# Mutating a minibinder against a phosphopantetheinyl transferase domain

The target was a 4'-phosphopantetheinyl transferase domain-containing protein from Eubacteriales. Its site spanned helices, strands and loops, mixing aromatic side chains with acidic and basic ones.

Target sequence: MKSKTKIYYMSFKSLNKSNLKQLKQNEKKYMRILYEYAFKDYSRDSMENDLQDMPTGRTEHISKSHSYGYVVIGISPQPIGCDIEKVRTDWTREDLKKRISFYLGSDSQLEVLNSLNPQRSAIIAWTRKESYFKVHQTRCVSKEFEIASLNETVCGKHMKFVSIQVDKDMILTCYIDIKSDVEWIQLRV

Starting minibinder: MLTDEERVEQQLLIIIRLAFEAGFNEDKAFEAGRKKFPEVPEADLERLFMAALKKGFHEGLYQ

The two are predicted to dock like this:
């Protein structure tokens, strides 16, 4: 495998009394800290490979995301989208149905509702939709967003979704080249 | 002050909220946006619509 994607993420979440304004300012601060780390780490690996075989000039692709006290930077030699979101255990079944009827196509809605954890599946679908858009710059509400599982999912001929659950309640998804391997790198505070 | 794109995005968010509250789906909200802003190129409209959609998601439109 020649291609490697690295997904860097960290939590800065206060467990007790974060207010929304403080949360947004901390997101900026920790995104900058994470970006500086991720770029330095990824550039070190790339420079070593470039010195062996390749001329300089290759441009890495970067995707950023933040949600509820998490920041994420994904870096890849190919186009990449990433997204992190919180599983909404506070959604009733009626809340869930109304929301997915807005942003998912009919087949995907049924897949979510029939899954073992519909609340989680709905967020997997959302993160797939967002990460897809970050690469293609076009909306997709189609069944390409198979949703019942965190498993690696092929999308078309060249791309795939790969997801992990971070802590108990966060879904982190990336949308990357089908031949790329993913390394998940958590920075700890 | 809002730029022209920021104003379009804000109007798209309003359309999204109204469509959501009325029980319509995203495609219908997007079509309403296209009709309101026929002069906006399709690629720009899609980008601004998705920005509005994500903003609504984070600001509790879907909560």

All structures and binding effects here came from computation rather than measurement. A script chose the mutations, building each mutant on the best design so far, called the working design. The binder had 63 residues, so higher numbers always belong to the target, and lower ones to the binder unless stated otherwise.

## E26M and E46K

Predicted binding after E26M and E46K was on par with that of the starting design, which stayed in place. On helix 2, methionine gave up E26's salt bridges to target K129 and R139 but added packing against Y103 and V141. On helix 3, lysine lost E46's hydrogen bonds to T138 and the R139 backbone. The new hydrophobic contacts may have offset the polar losses.

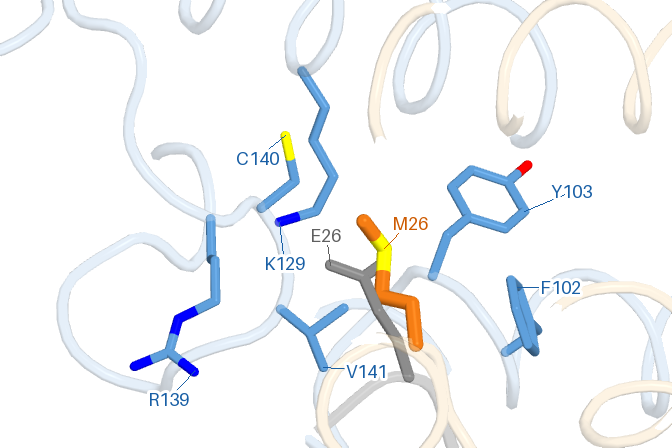
E26M beside target F102, Y103, K129, R139 and V141, with the old side chain gray, the new one orange and target residues blue. Only one of the repeated predictions is pictured each time, with dashes for its possible hydrogen bonds; the text goes by what most predictions agree on, which may be fewer bonds.

## A29S and F57V

Judged against the working design, A29S and F57V conferred greatly diminished predicted binding and were dropped. A29 on helix 2 had rested against target F102, which serine only grazed. F57 on helix 3 had packed against E85 and W126, while valine found no stable partner, probably because it was too short.

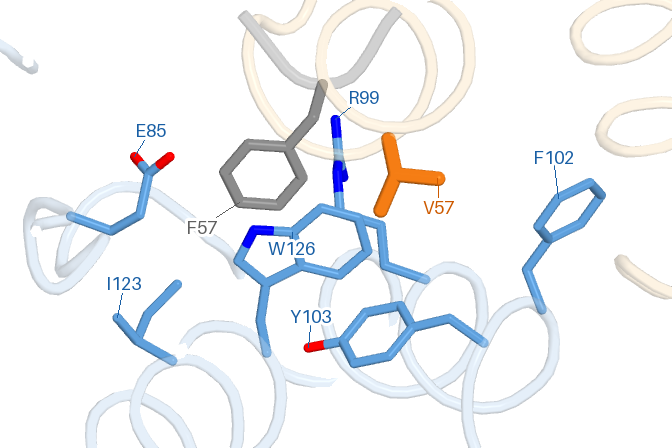
F57V with target E85, Y103, I123 and W126.

## F24A and Q63M

Relative to the working design, F24A and Q63M made the modelled interaction stronger, and both were carried forward. Loop position 24 hardly met target F102 with either side chain. At the binder's C-terminus, packing against R99 replaced a backbone hydrogen bond to it. Methionine may suit arginine's hydrocarbon stem, though neither mutation was tested alone.

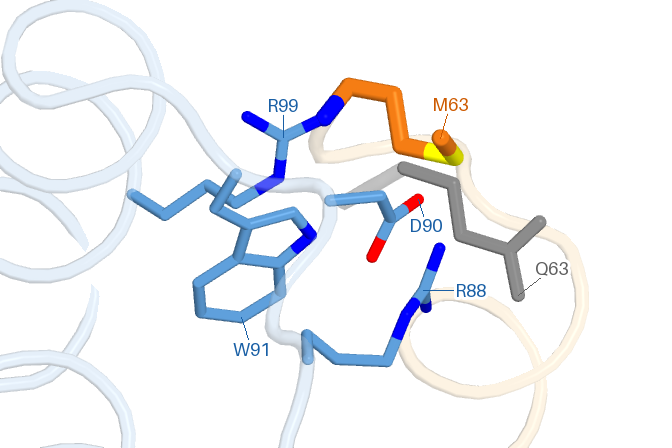
Q63M with target R88, D90, W91 and R99.

## F20H and A24I

Computed binding after F20H and A24I was far worse than that of the working design, so neither stayed. F20 on helix 1 had lain across target K98, R99 and F102, and the smaller, more polar histidine lost R99. Isoleucine at loop position 24 still only brushed F102, leaving F20H the likelier cause.

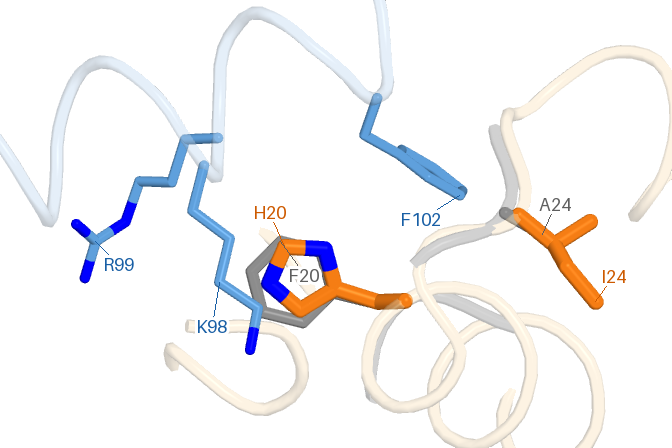
F20H and A24I with target K98, R99 and F102.

## M50K and Y62E

M50K and Y62E conferred no clear change in predicted binding, and the working design stood. M50 on helix 3 had packed against target F133 and R139, whereas lysine kept F133 and formed a salt bridge with E130. In the binder's tail, glutamate traded Y62's packing on R99 and F102 for a salt bridge to R99. Charge pairing may have roughly repaid the lost packing.

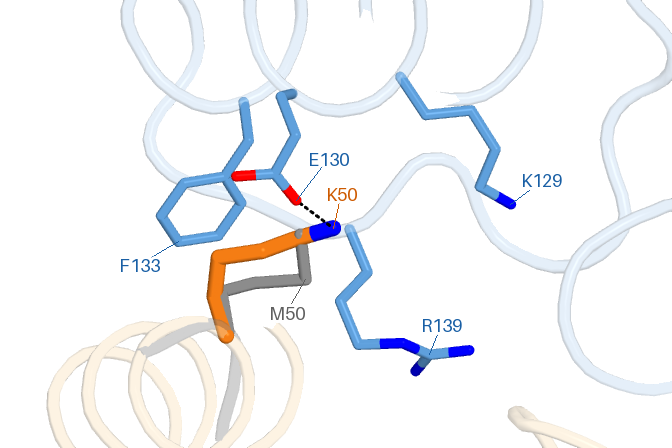
M50K with target E130, F133 and R139.

## A19Y, M50Q and F57I

A19Y, M50Q and F57I made the predicted interaction much weaker and were discarded. Position 19 on helix 1 stayed at the fringe of target F102. Glutamine at 50 exchanged R139 packing for a hydrogen bond to E130. Isoleucine at 57 held W126 but lost E85 and I123, suggesting that a branched side chain could not cover the same surface as a ring.

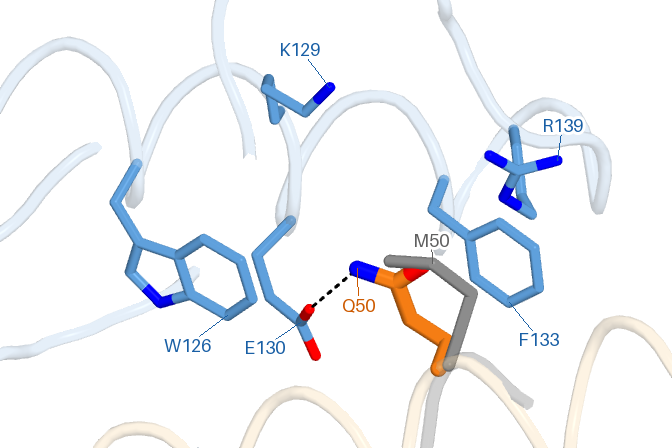
M50Q with target W126, E130, F133 and R139.

## M50L and F57N

Modelled binding after M50L and F57N was far worse than that of the working design, which was retained. Leucine kept target F133 but not R139. Asparagine hydrogen-bonded to E85 and touched W126, yet lost I123, while binder K54 lost its salt bridges to D83 and E85. The new hydrogen bond apparently could not make up the difference.

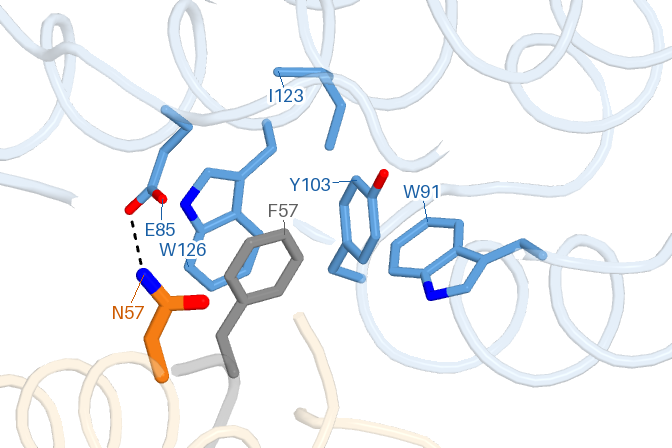
F57N with target E85, I123 and W126.

## F30Y and M50H

Judged against the working design, F30Y and M50H conferred about the same computed binding and were not adopted. Tyrosine preserved helix 2's aromatic packing on target R139. Histidine left R139, kept F133 and hydrogen-bonded to E130. Elsewhere, binder E46 regained T138 while F57 lost I123, so the changes may have cancelled out.

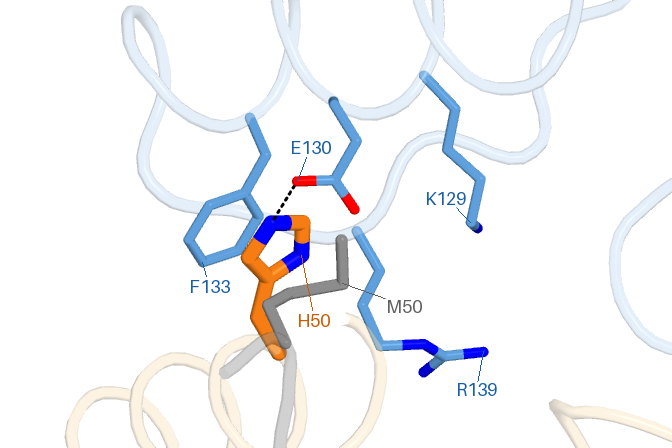
M50H with target E130, F133 and R139.

## I15V, N25S and M50Q

Relative to the working design, I15V, N25S and M50Q made the predicted interaction weaker, and were set aside. Position 15 on helix 1 had no lasting target contact either way. Serine loosened loop residue 25's contact with target F102, and glutamine again swapped R139 for E130. These contacts did not single out a cause.

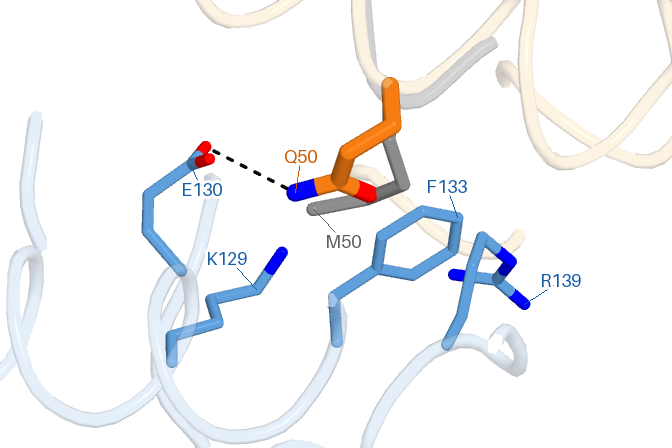
M50Q with target K129, E130, F133 and R139.

## A29Q and F30M

Binding after A29Q and F30M was predicted to be far worse, and the mutant was rejected. Both new helix 2 side chains reached the target, glutamine at F102 and methionine at R139. However, binder I16 and E26 lost their packing on F102, and F20 lost R99. The larger glutamine may have crowded its neighbours.

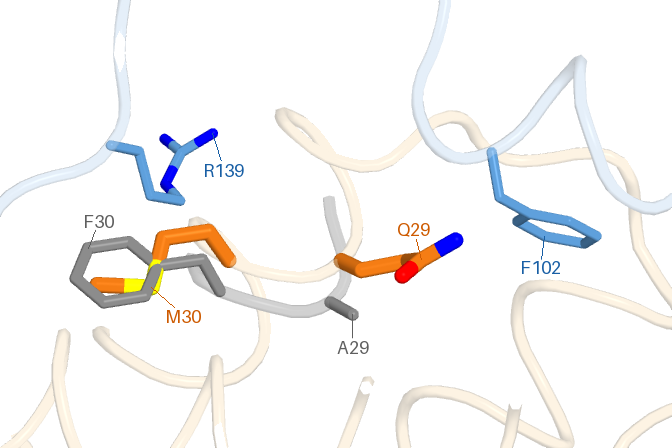
F30M and A29Q with target F102 and R139.

## N25S and G56F

N25S and G56F conferred improved predicted binding and entered the working design. Serine again only skimmed target F102. On helix 3, phenylalanine reached R99 where glycine had made no steady contact, while binder F57 gained Y103 and L61 gained Y68. The added ring plausibly filled unused space, although its effect was not isolated.

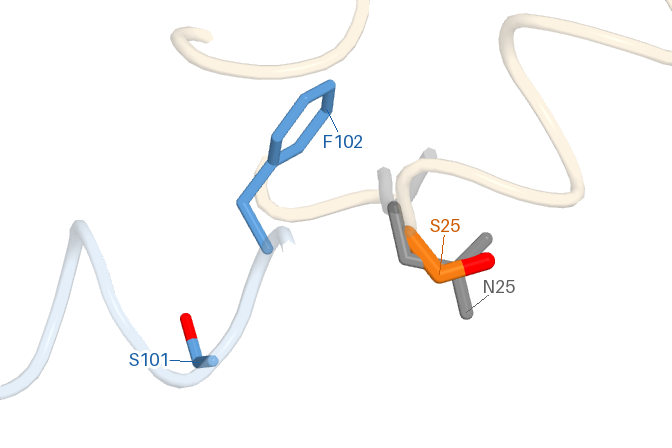
N25S with target S101 and F102.

## F20W, F30I and F49L

F20W, F30I and F49L made the computed interaction much weaker, so the working design stood. Tryptophan kept F20's partners. Isoleucine at 30 scarcely reached target R139, leucine at 49 on helix 3 lost it, and binder D27's salt bridge to it disappeared. Aromatic rings pack well against arginine, so removing them may have undone this patch.

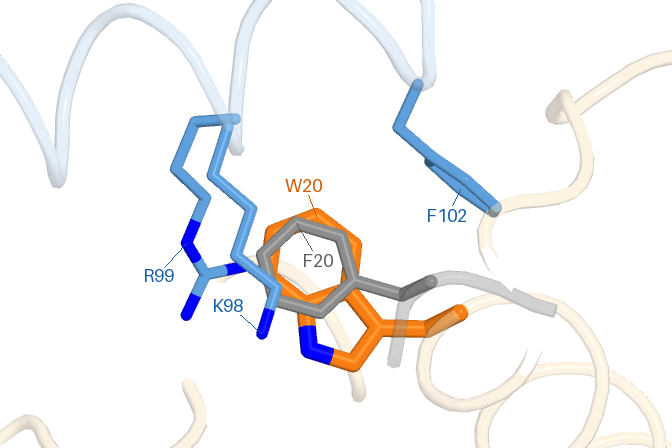
F20W with target K98, R99 and F102.

## A19Y, F30Y and H58R

Predicted binding after A19Y, F30Y and H58R was better than that of the working design, and all three were kept. Y19 remained marginal to target F102, and Y30 maintained packing on R139. On helix 3, arginine replaced histidine's hydrogen bond to E85 with a salt bridge and also hydrogen-bonded to the H66 backbone. Its charge and reach offered a likely explanation, but the tyrosines may have contributed.

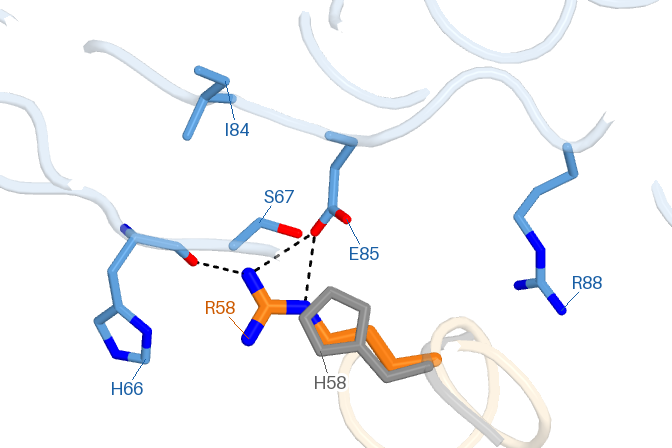
H58R with target H66, S67 and E85.

## L13Q, M50Q and E59R

Judged against the working design, L13Q, M50Q and E59R conferred sharply diminished modelled binding and were dropped. Q50 again favored target E130 over R139. In the tail, R59 lost E59's backbone hydrogen bond to R88, possibly through charge repulsion. Position 13 had no stable target contact, though glutamine there might have disturbed helix 1's packing within the binder.

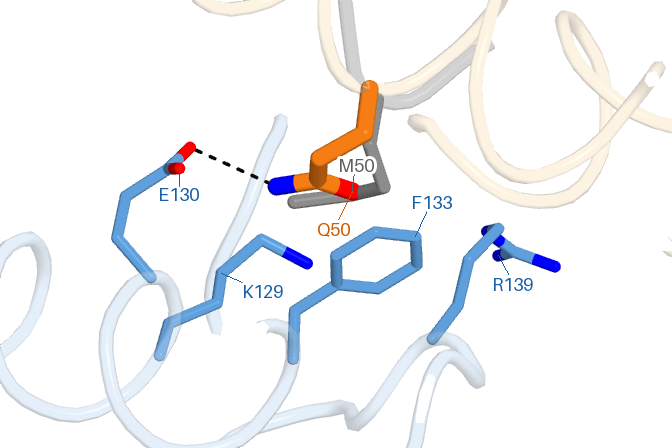
M50Q beside target E130, F133 and R139.

## F20N, S25D and E46N

F20N, S25D and E46N made the predicted interaction far weaker and were not kept. N20 lost target K98 and R99, D25 drifted from F102, and N46 moved its hydrogen bond from the R139 backbone to that of Q137. The whole binder shifted, and E26 lost its backbone hydrogen bond with F102. Losing the ring at 20 may have removed an anchor.

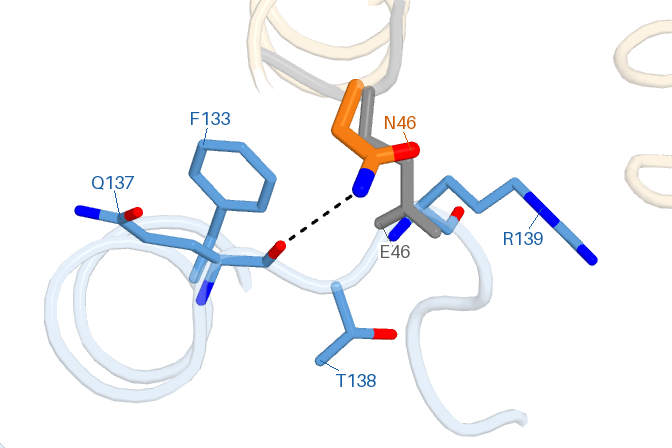
E46N with target F133, Q137, T138 and R139.

## F49M and R58D

Computed binding after F49M and R58D was worse than that of the working design, which stayed. Methionine barely reached target R139, where F49 had packed. Aspartate lost arginine's bonds to H66 and E85 and placed a negative charge beside E85, probably turning attraction into repulsion.

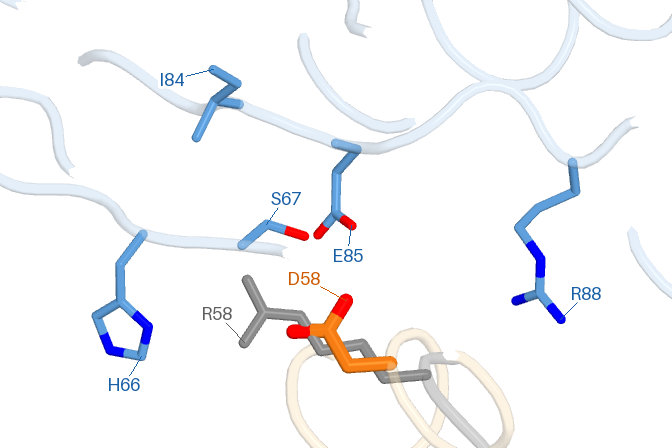
R58D with target H66, S67 and E85.

## I15V and M50Q

I15V and M50Q conferred diminished predicted binding and were discarded. Position 15 remained off the interface, while glutamine once more hydrogen-bonded to target E130 and lost R139. Lysine and histidine had made similar trades in mutants that held level, so the contacts did not fully explain this drop.

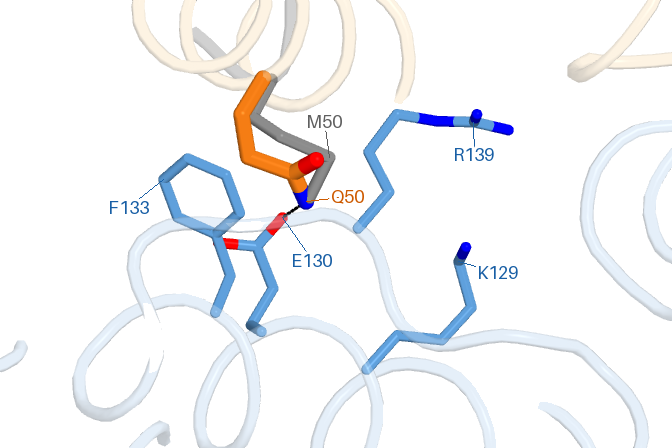
M50Q among target K129, E130, F133 and R139.

## Y19F, E46M and F57Y

Relative to the working design, Y19F, E46M and F57Y made the modelled interaction much weaker, and were rejected. Position 19 stayed peripheral. Methionine packed on target F133 and R139 but lost E46's hydrogen bond to the R139 backbone. Tyrosine kept F57's partners except Y103. The missing bond or a poorly accommodated hydroxyl could have been responsible.

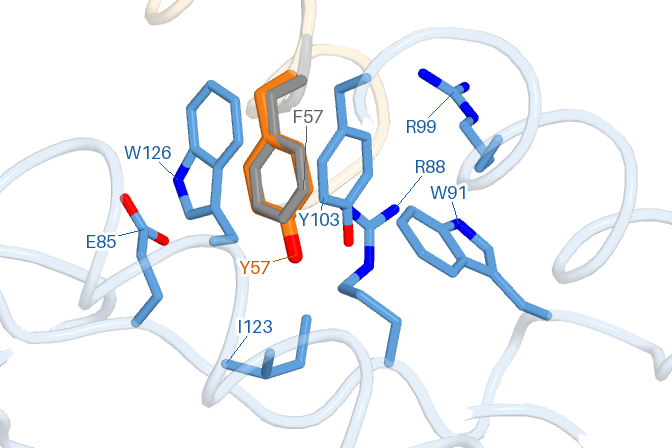
F57Y with target E85, W91, Y103, I123 and W126.

## The final design

The best design carried A19Y, F24A, N25S, F30Y, G56F, H58R and Q63M. It was predicted to bind far better than the start, with a confidently modelled interface.

Final sequence: MLTDEERVEQQLLIIIRLYFEAGASEDKAYEAGRKKFPEVPEADLERLFMAALKKFFREGLYM

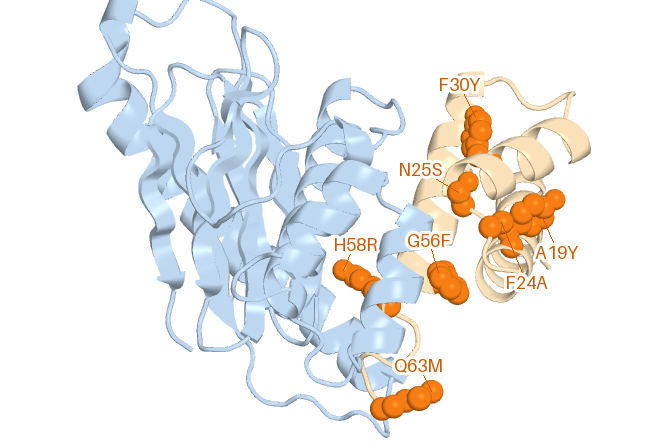
The final complex, with the target pale blue, the binder pale orange and side chains that differ from the start as orange spheres.

## What this target wants

Because the mutations came in groups, preferences at single positions are inferences. Most consistently, the predictions favored aromatic anchors on the binder: phenylalanine at 20 across target K98, R99 and F102, and phenylalanine at 57 against W91, Y103, I123 and W126. Around target R139, they favored phenylalanine or tyrosine at 30 and phenylalanine at 49.

They also favored a small alanine at 29 beside target F102, and positive charges at 54 and 58 facing D83 and E85. Phenylalanine at 56 and methionine at 63 each accompanied a predicted gain. No mutant replacing M50 improved on it, though lysine and histidine appeared tolerated.

The predictions argued against replacing the anchors with aliphatic or polar side chains, crowding position 29, putting glutamine at 50 or placing an acid beside target E85. Even tryptophan at 20 and tyrosine at 57 appeared only in mutants expected to bind far worse.